Mutations in a minibinder against a DUF2188 protein

The target is a DUF2188 domain-containing protein from Erythrobacteraceae. Its binding site is built largely from strands and neighbouring loops, with exposed hydrophobic side chains lying beside polar ones.

Target sequence: MQKNYRQSGVGMLDAAPGTYMVHAYFDDNQVDLVKCTVIGWQVMQDRHLTPLVLDPRAVDEDGWVIIHPDGRVEAEDGRNWPTQEAWLQDERQLRRSAA

The starting minibinder, 84 residues long: SDYEDIFLFKGPTDVEGDKYFVLTLSRYDKDKDYVKLLALYVYNINTGEITSRESKDVDELPGAEEALEDAFERFLETIEEELQ

Co-folded model of the target and the binder:
Amino acid sequence: MQKNYRQSGVGMLDAAPGTYMVHAYFDDNQVDLVKCTVIGWQVMQDRHLTPLVLDPRAVDEDGWVIIHPDGRVEAEDGRNWPTQEAWLQDERQLRRSAA
Amino acid sequence: SDYEDIFLFKGPTDVEGDKYFVLTLSRYDKDKDYVKLLALYVYNINTGEITSRESKDVDELPGAEEALEDAFERFLETIEEELQ
């Protein structure tokens, strides 16, 4: 039985398994990653995809990235990195330059 | 003040070995031509657990508390129908 408000292919999409919303926390020489599973995507009016995440650690803060199942990293502003390590290296360098 | 509330339901969706039903409530602001996510409700079919995240802006939006209540009721009704 289908409902009128069921997803018809526009508005909400499945996320590929192993897709994470990730925030990095740097402390001295260590980095801690908070990885929150992306359970789906909401398609917004402007075609932008908003990650749907349940984990309460995924707070309403800037600075998160998406790590895709193949390891590619993508920021909301369109920056891309081929790997998590490349992303973290840039983050470390940015923090050193800001200091 | 000219808006439309949008309810989307999807599932079952496989996530990390469990199956889920998902409902979102979004509000389309017709004057500003943008959509804001107001609530996310998820039912884990394997465990029966319900999880929810609701926007902190709900208290400041006209009719939003009632819309959230309606969304959650729709969520429960739809789950019951899907599980039959």

The binder initially meets the target mostly through its strands. Binder L8, K10, V22 and T24 gather around target M12, while L40, V42, T51 and R53 lie against target L54. Binder T24 and S26 hydrogen-bond to target Q42, and K10 forms a salt bridge with target D14. All structures here are predicted, and each effect comes from comparing modelled interfaces rather than from measurement.

We begin with T78V, in the binder's second helix, where the threonine only grazes target Y5. Predicted binding is essentially unchanged, and the starting design stays. The valine has no lasting contact with the target, which suggests that the original touch contributes little.

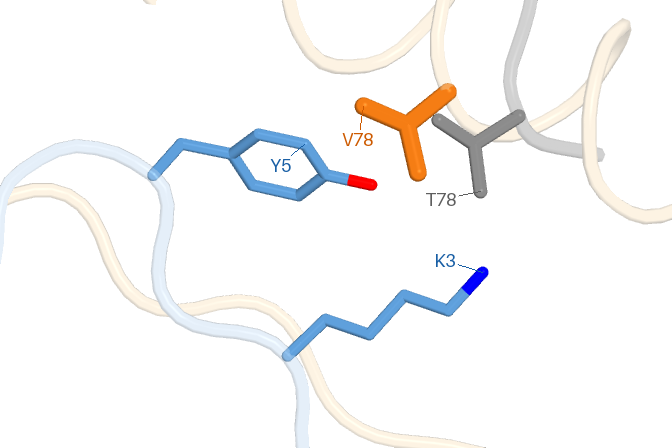
T78V near target K3 and Y5, with the old side chain in gray, the new one in orange and target residues in blue. The close-ups each come from a single predicted structure, whose polar contacts are dashed; the text follows the consensus of the predictions, so the two can differ.

V35E changes a valine on the binder's fourth strand that rests against target M44. The modelled interface improves, making this the best design so far. The pose shifts, and the glutamate keeps the M44 contact while adding packing against target Q45 and hydrogen bonds to Q42 and the Q45 backbone. Binder I6 also reaches Q45. Glutamate probably suits this spot because its methylenes can cover the methionine while its carboxylate accepts hydrogen bonds.

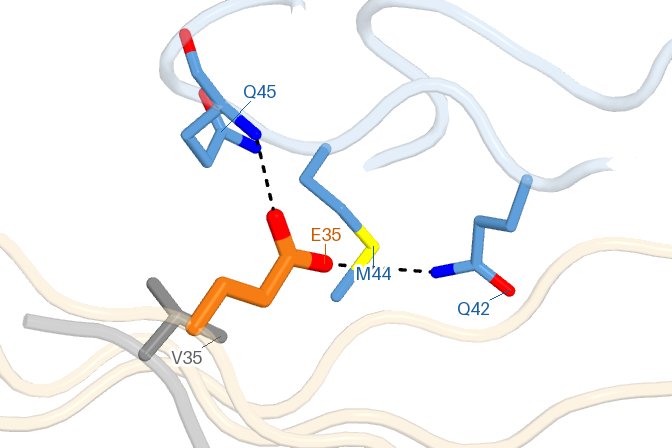
V35E with target Q42, M44 and Q45.

On that background, E4D+V15R alters binder E4, which brushes target R6, and V15, which sits on target I39. The pair is predicted to impair binding severely and is dropped. In a shifted pose, binder D4 pairs backbones with target N4, and the arginine leaves I39 for target P17 and the A15 backbone. Binder L8 loses target G11 and M12. Disrupted hydrophobic packing is a plausible cause, though the two mutations cannot be separated.

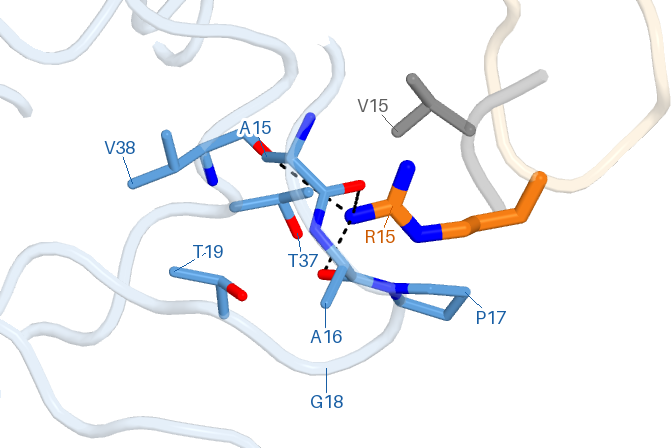
V15R beside target A15 through T19, T37 and V38.

T24F replaces a threonine on the binder's third strand that hydrogen-bonds to target Q42 and touches L52. The result is a predicted loss, so threonine stays. The ring reaches target I39, L52 and V53, but it cannot make the hydrogen bond, and the binder moves. The added hydrophobic surface apparently does not repay the lost bond and altered fit.

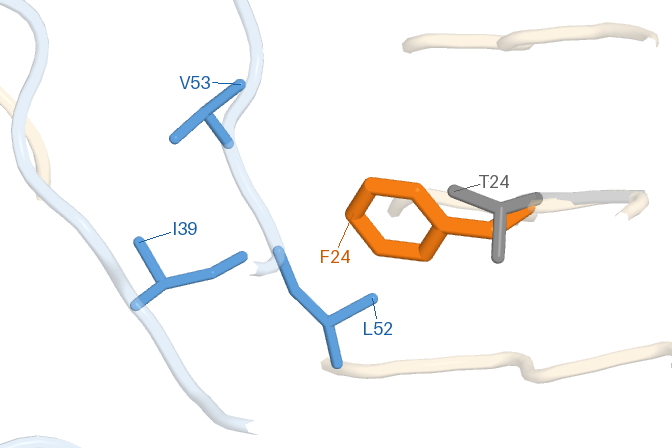
T24F with target I39, L52 and V53, the old binder superposed on the new pose.

In L8H+L40F, the first binder leucine lies against target S8, G11, M12 and Q42, and the second only skims V53 and L54. Expected affinity hardly moves, and neither mutation is kept. The histidine retains M12 and Q42, while the phenylalanine settles against target L52, V53 and P56. Both may be tolerated, or a gain at one position may offset a loss at the other.

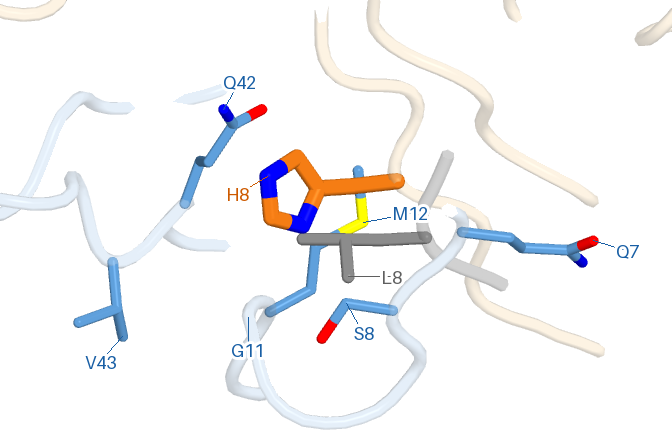
L8H among target Q7, S8, G11, M12, Q42 and V43.

F7Q+Y28D exchanges two binder aromatics, F7 at the fringe of target R6, Q7 and S8, and Y28 against target Q45. The modelled interface deteriorates sharply, and the variant is set aside. The binder can no longer be placed reliably, so there are no new contacts to interpret. Either ring might support the interface or the binder's own fold.

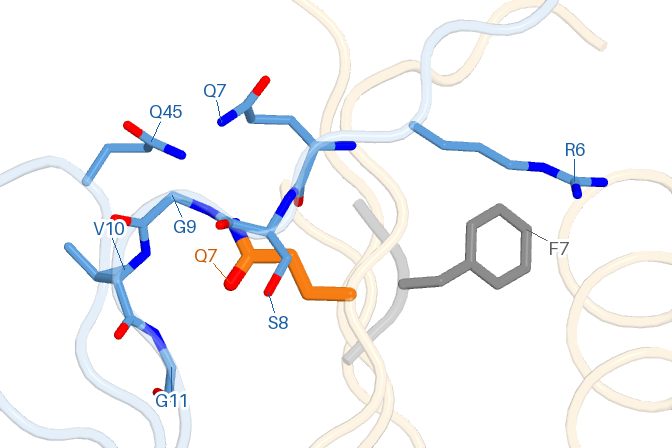
F7Q overlaid on the earlier design's pose, near target R6 through G11 and Q45.

Next comes E16T+E35W. Binder E16, in a loop, hydrogen-bonds to target T37, while E35 bonds to target Q42 and the Q45 backbone. Together these mutations are expected to reduce affinity, and both glutamates stay. The pose changes, leaving the threonine just within reach of target I39. The tryptophan lies along target M44, Q45 and D46 and bonds through its backbone to D46 and H48. The glutamates' hydrogen bonds are gone at both positions, and either loss could matter.

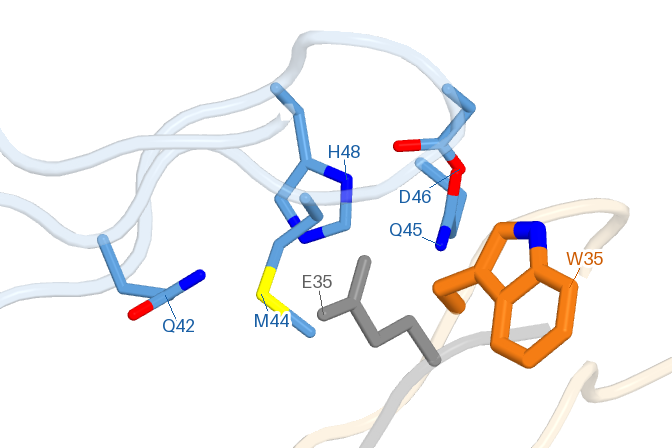
E35W with target Q42, M44, Q45, D46 and H48.

D5M affects a residue on the binder's first strand that has marginal contact with target Y5. There is no clear predicted gain or loss, so it is not carried forward. The methionine leans on Y5 and makes main-chain hydrogen bonds with target N4 and R6, and salt bridges appear elsewhere. These extra contacts do not explain the flat outcome.

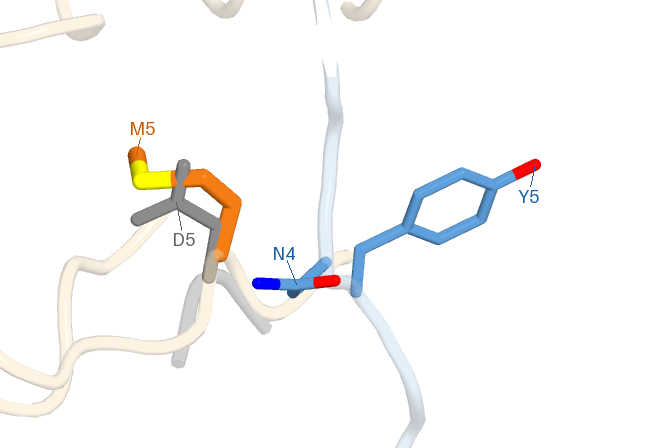
D5M next to target N4 and Y5.

F7S+L40W changes two lightly engaged binder residues, F7 near target R6 through S8 and L40 near target V53 and L54. The modelled interface is about as good as before, and the best design so far stands. The serine pairs backbones with target R6, and the tryptophan covers target L52 and P56. In this combination at least, position 7 can do without a ring and position 40 has room for a large one.

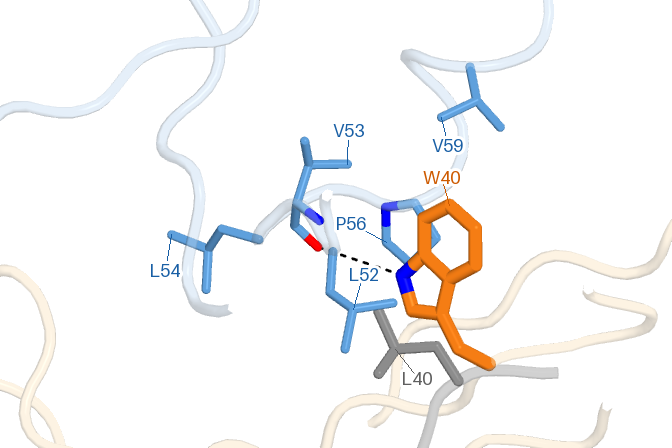
L40W with target L52, V53, L54, P56 and V59.

V15A+T78L shortens the binder valine that contacts target I39 and replaces T78, which now has no stable partner on the target. A large predicted loss follows, and the pair is discarded. The binder repositions, with the leucine on target Y5 and the alanine out of contact. Both variants that change V15 give up its I39 contact and fare very poorly, which implicates the valine, although each carries a second mutation.

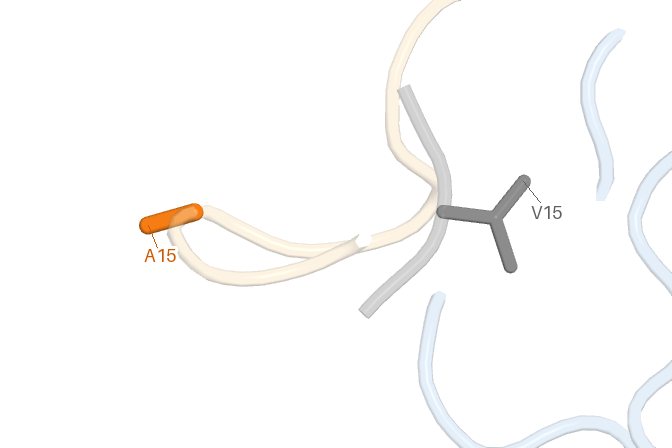
V15A with the old binder superposed on the new pose and no target residue near enough to draw.

R53Y sits on the binder's fifth strand, where the arginine hydrogen-bonds to the backbone of target V53 and A58 and lies against L54 and A58. This mutation is expected to enhance affinity, and it joins V35E in the best design so far. As the pose adjusts, the tyrosine meets P56, V59 and D60 in a target helix. A fairly rigid ring probably covers the nonpolar proline and valine better than a flexible, charged chain can.

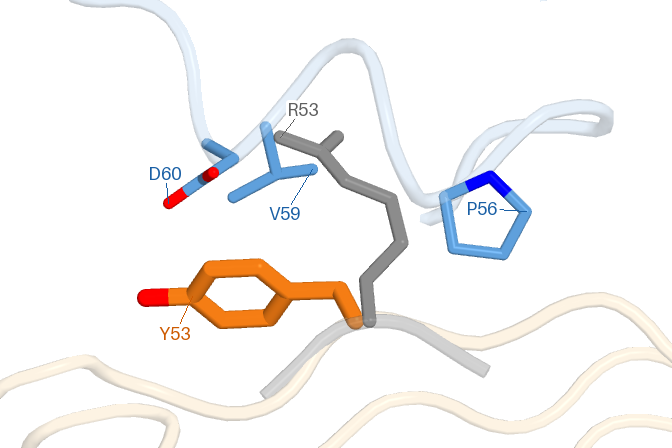
R53Y with target P56, V59 and D60, the old binder overlaid on the new pose.

D5N then removes the charge from a binder aspartate that glances off target K3 and N4. Predicted binding stays level, and the aspartate is retained. The asparagine finds no consistent partner. Taken with D5M, this suggests that the side chain here matters little.

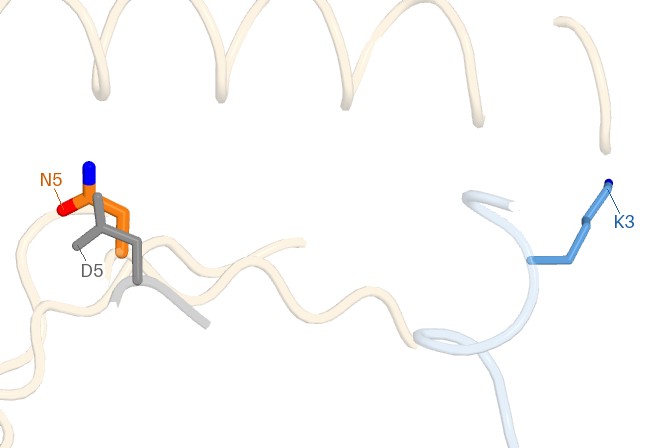
D5N near target K3.

E82I lies toward the end of the binder's second helix, where the glutamate makes no persistent contact with the target. It leaves expected affinity much the same and is not adopted. The isoleucine is equally unengaged, as fits a position outside the interface.

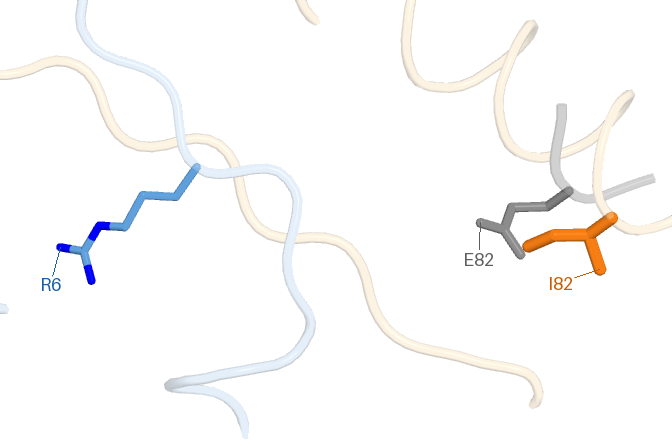
E82I shown with target R6.

E35M+R74F replaces the binder glutamate that engages target Q42, M44, Q45 and D46, along with a helix arginine that lies against and hydrogen-bonds to target Y5. The modelled interface deteriorates, so neither is kept. In the altered pose, the methionine only brushes target V43 and M44, and the phenylalanine has no regular contact. This again fits a preference for a carboxylate at position 35, though losing the arginine may contribute.

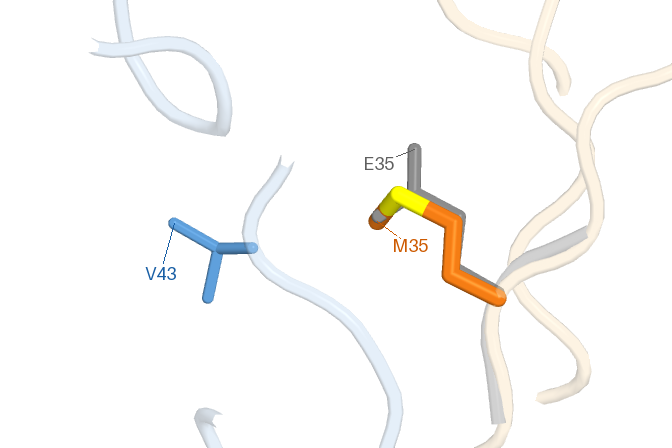
E35M near target V43, the old binder superposed on the new pose.

T24W returns to the binder threonine that bonds to target Q42 and now also touches M12. It is predicted to impair binding and is left behind. The indole contacts target I39 and L52 and bonds to the V53 backbone, but the binder shifts, with I6 losing target Q45 and L8 losing G11. Phenylalanine costs those same contacts, so this position seems to favor a small side chain that can bond to Q42.

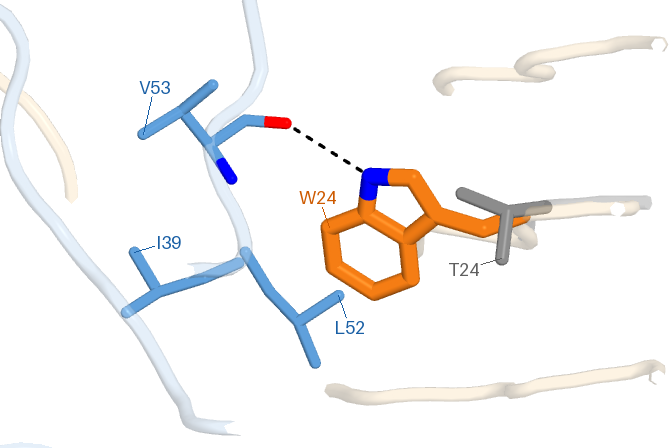
T24W with target I39, L52 and V53, the old binder overlaid on the new pose.

L40K changes a binder leucine that by now rests on target L52 and P56. Affinity is expected to fall steeply, and leucine stays. The lysine keeps only P56, the pose moves, and binder S26 loses its hydrogen bond to target Q42. Since variants carrying phenylalanine or tryptophan here are tolerated, the likely trouble is a charge placed against a nonpolar patch.

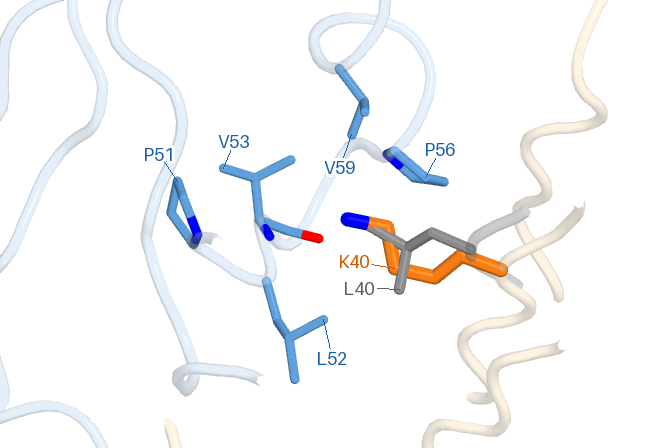
L40K among target P51, L52, V53, P56 and V59.

T13I+L23A combines a mutation at binder T13, which lightly touches target D14 and I39, with one at L23, which has no steady partner across the interface. The pair is predicted to improve binding and is kept. The isoleucine only grazes I39, and the alanine is just in reach of target M12. Elsewhere, binder E4 gains a salt bridge to target R6 and binder T51 meets target R57, while some other contacts lapse. The local contacts do not explain the gain, and neither mutation can be credited alone.

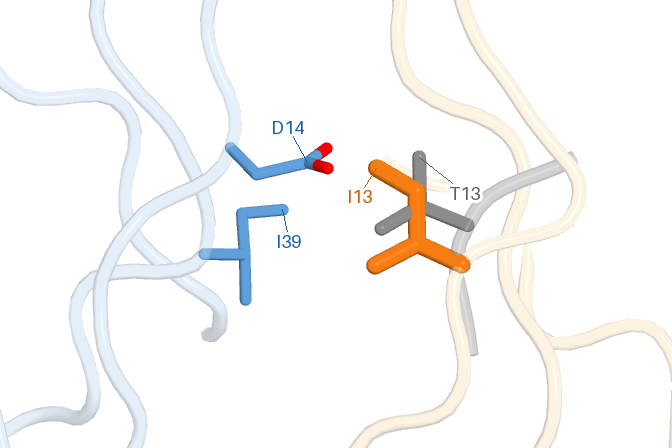
T13I beside target D14 and I39.

The best design overall is therefore T13I+L23A+V35E+R53Y. Its interface is confidently modelled and represents a large predicted gain over the start.

Final sequence: SDYEDIFLFKGPIDVEGDKYFVATLSRYDKDKDYEKLLALYVYNINTGEITSYESKDVDELPGAEEALEDAFERFLETIEEELQ

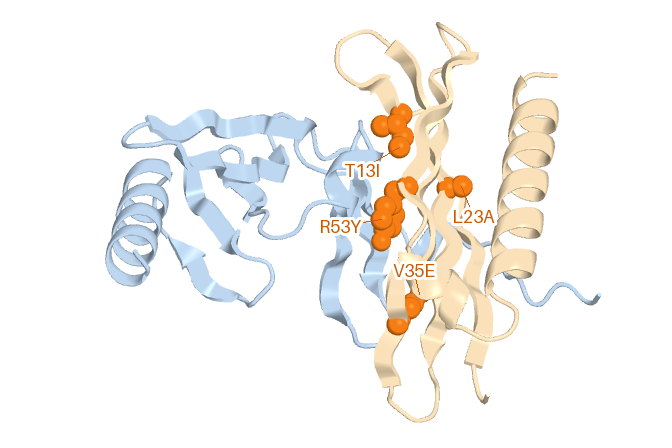
The final complex, with the target in pale blue, the binder in pale orange and side chains that differ from the start as orange spheres.

Against this target, the predictions favor a binder whose strands cover the hydrophobic patches while offering hydrogen bonds to target Q42. That means a small polar residue, threonine, at binder position 24, alongside S26, and glutamate at 35 to engage target Q42, M44 and Q45. Position 40 suits a hydrophobic side chain against target L52 and P56, with leucine sufficient, and position 53 suits tyrosine against the target helix. Valine at 15, facing target I39, looks worth keeping, as does the combination of binder I13 and A23, though the evidence for both comes from double mutations. Binder L8 on target M12 and the salt bridge from binder K10 to target D14 are present at both start and finish, but neither is tested alone.

The predictions disfavor bulky aromatics at binder position 24 and lysine at 40. With less certainty about the individual causes, they also argue against arginine or alanine at 15, hydrophobic replacements for E35, and making F7 and Y28 polar together. Changes tried singly at binder positions 5, 78 and 82 make little difference to predicted binding.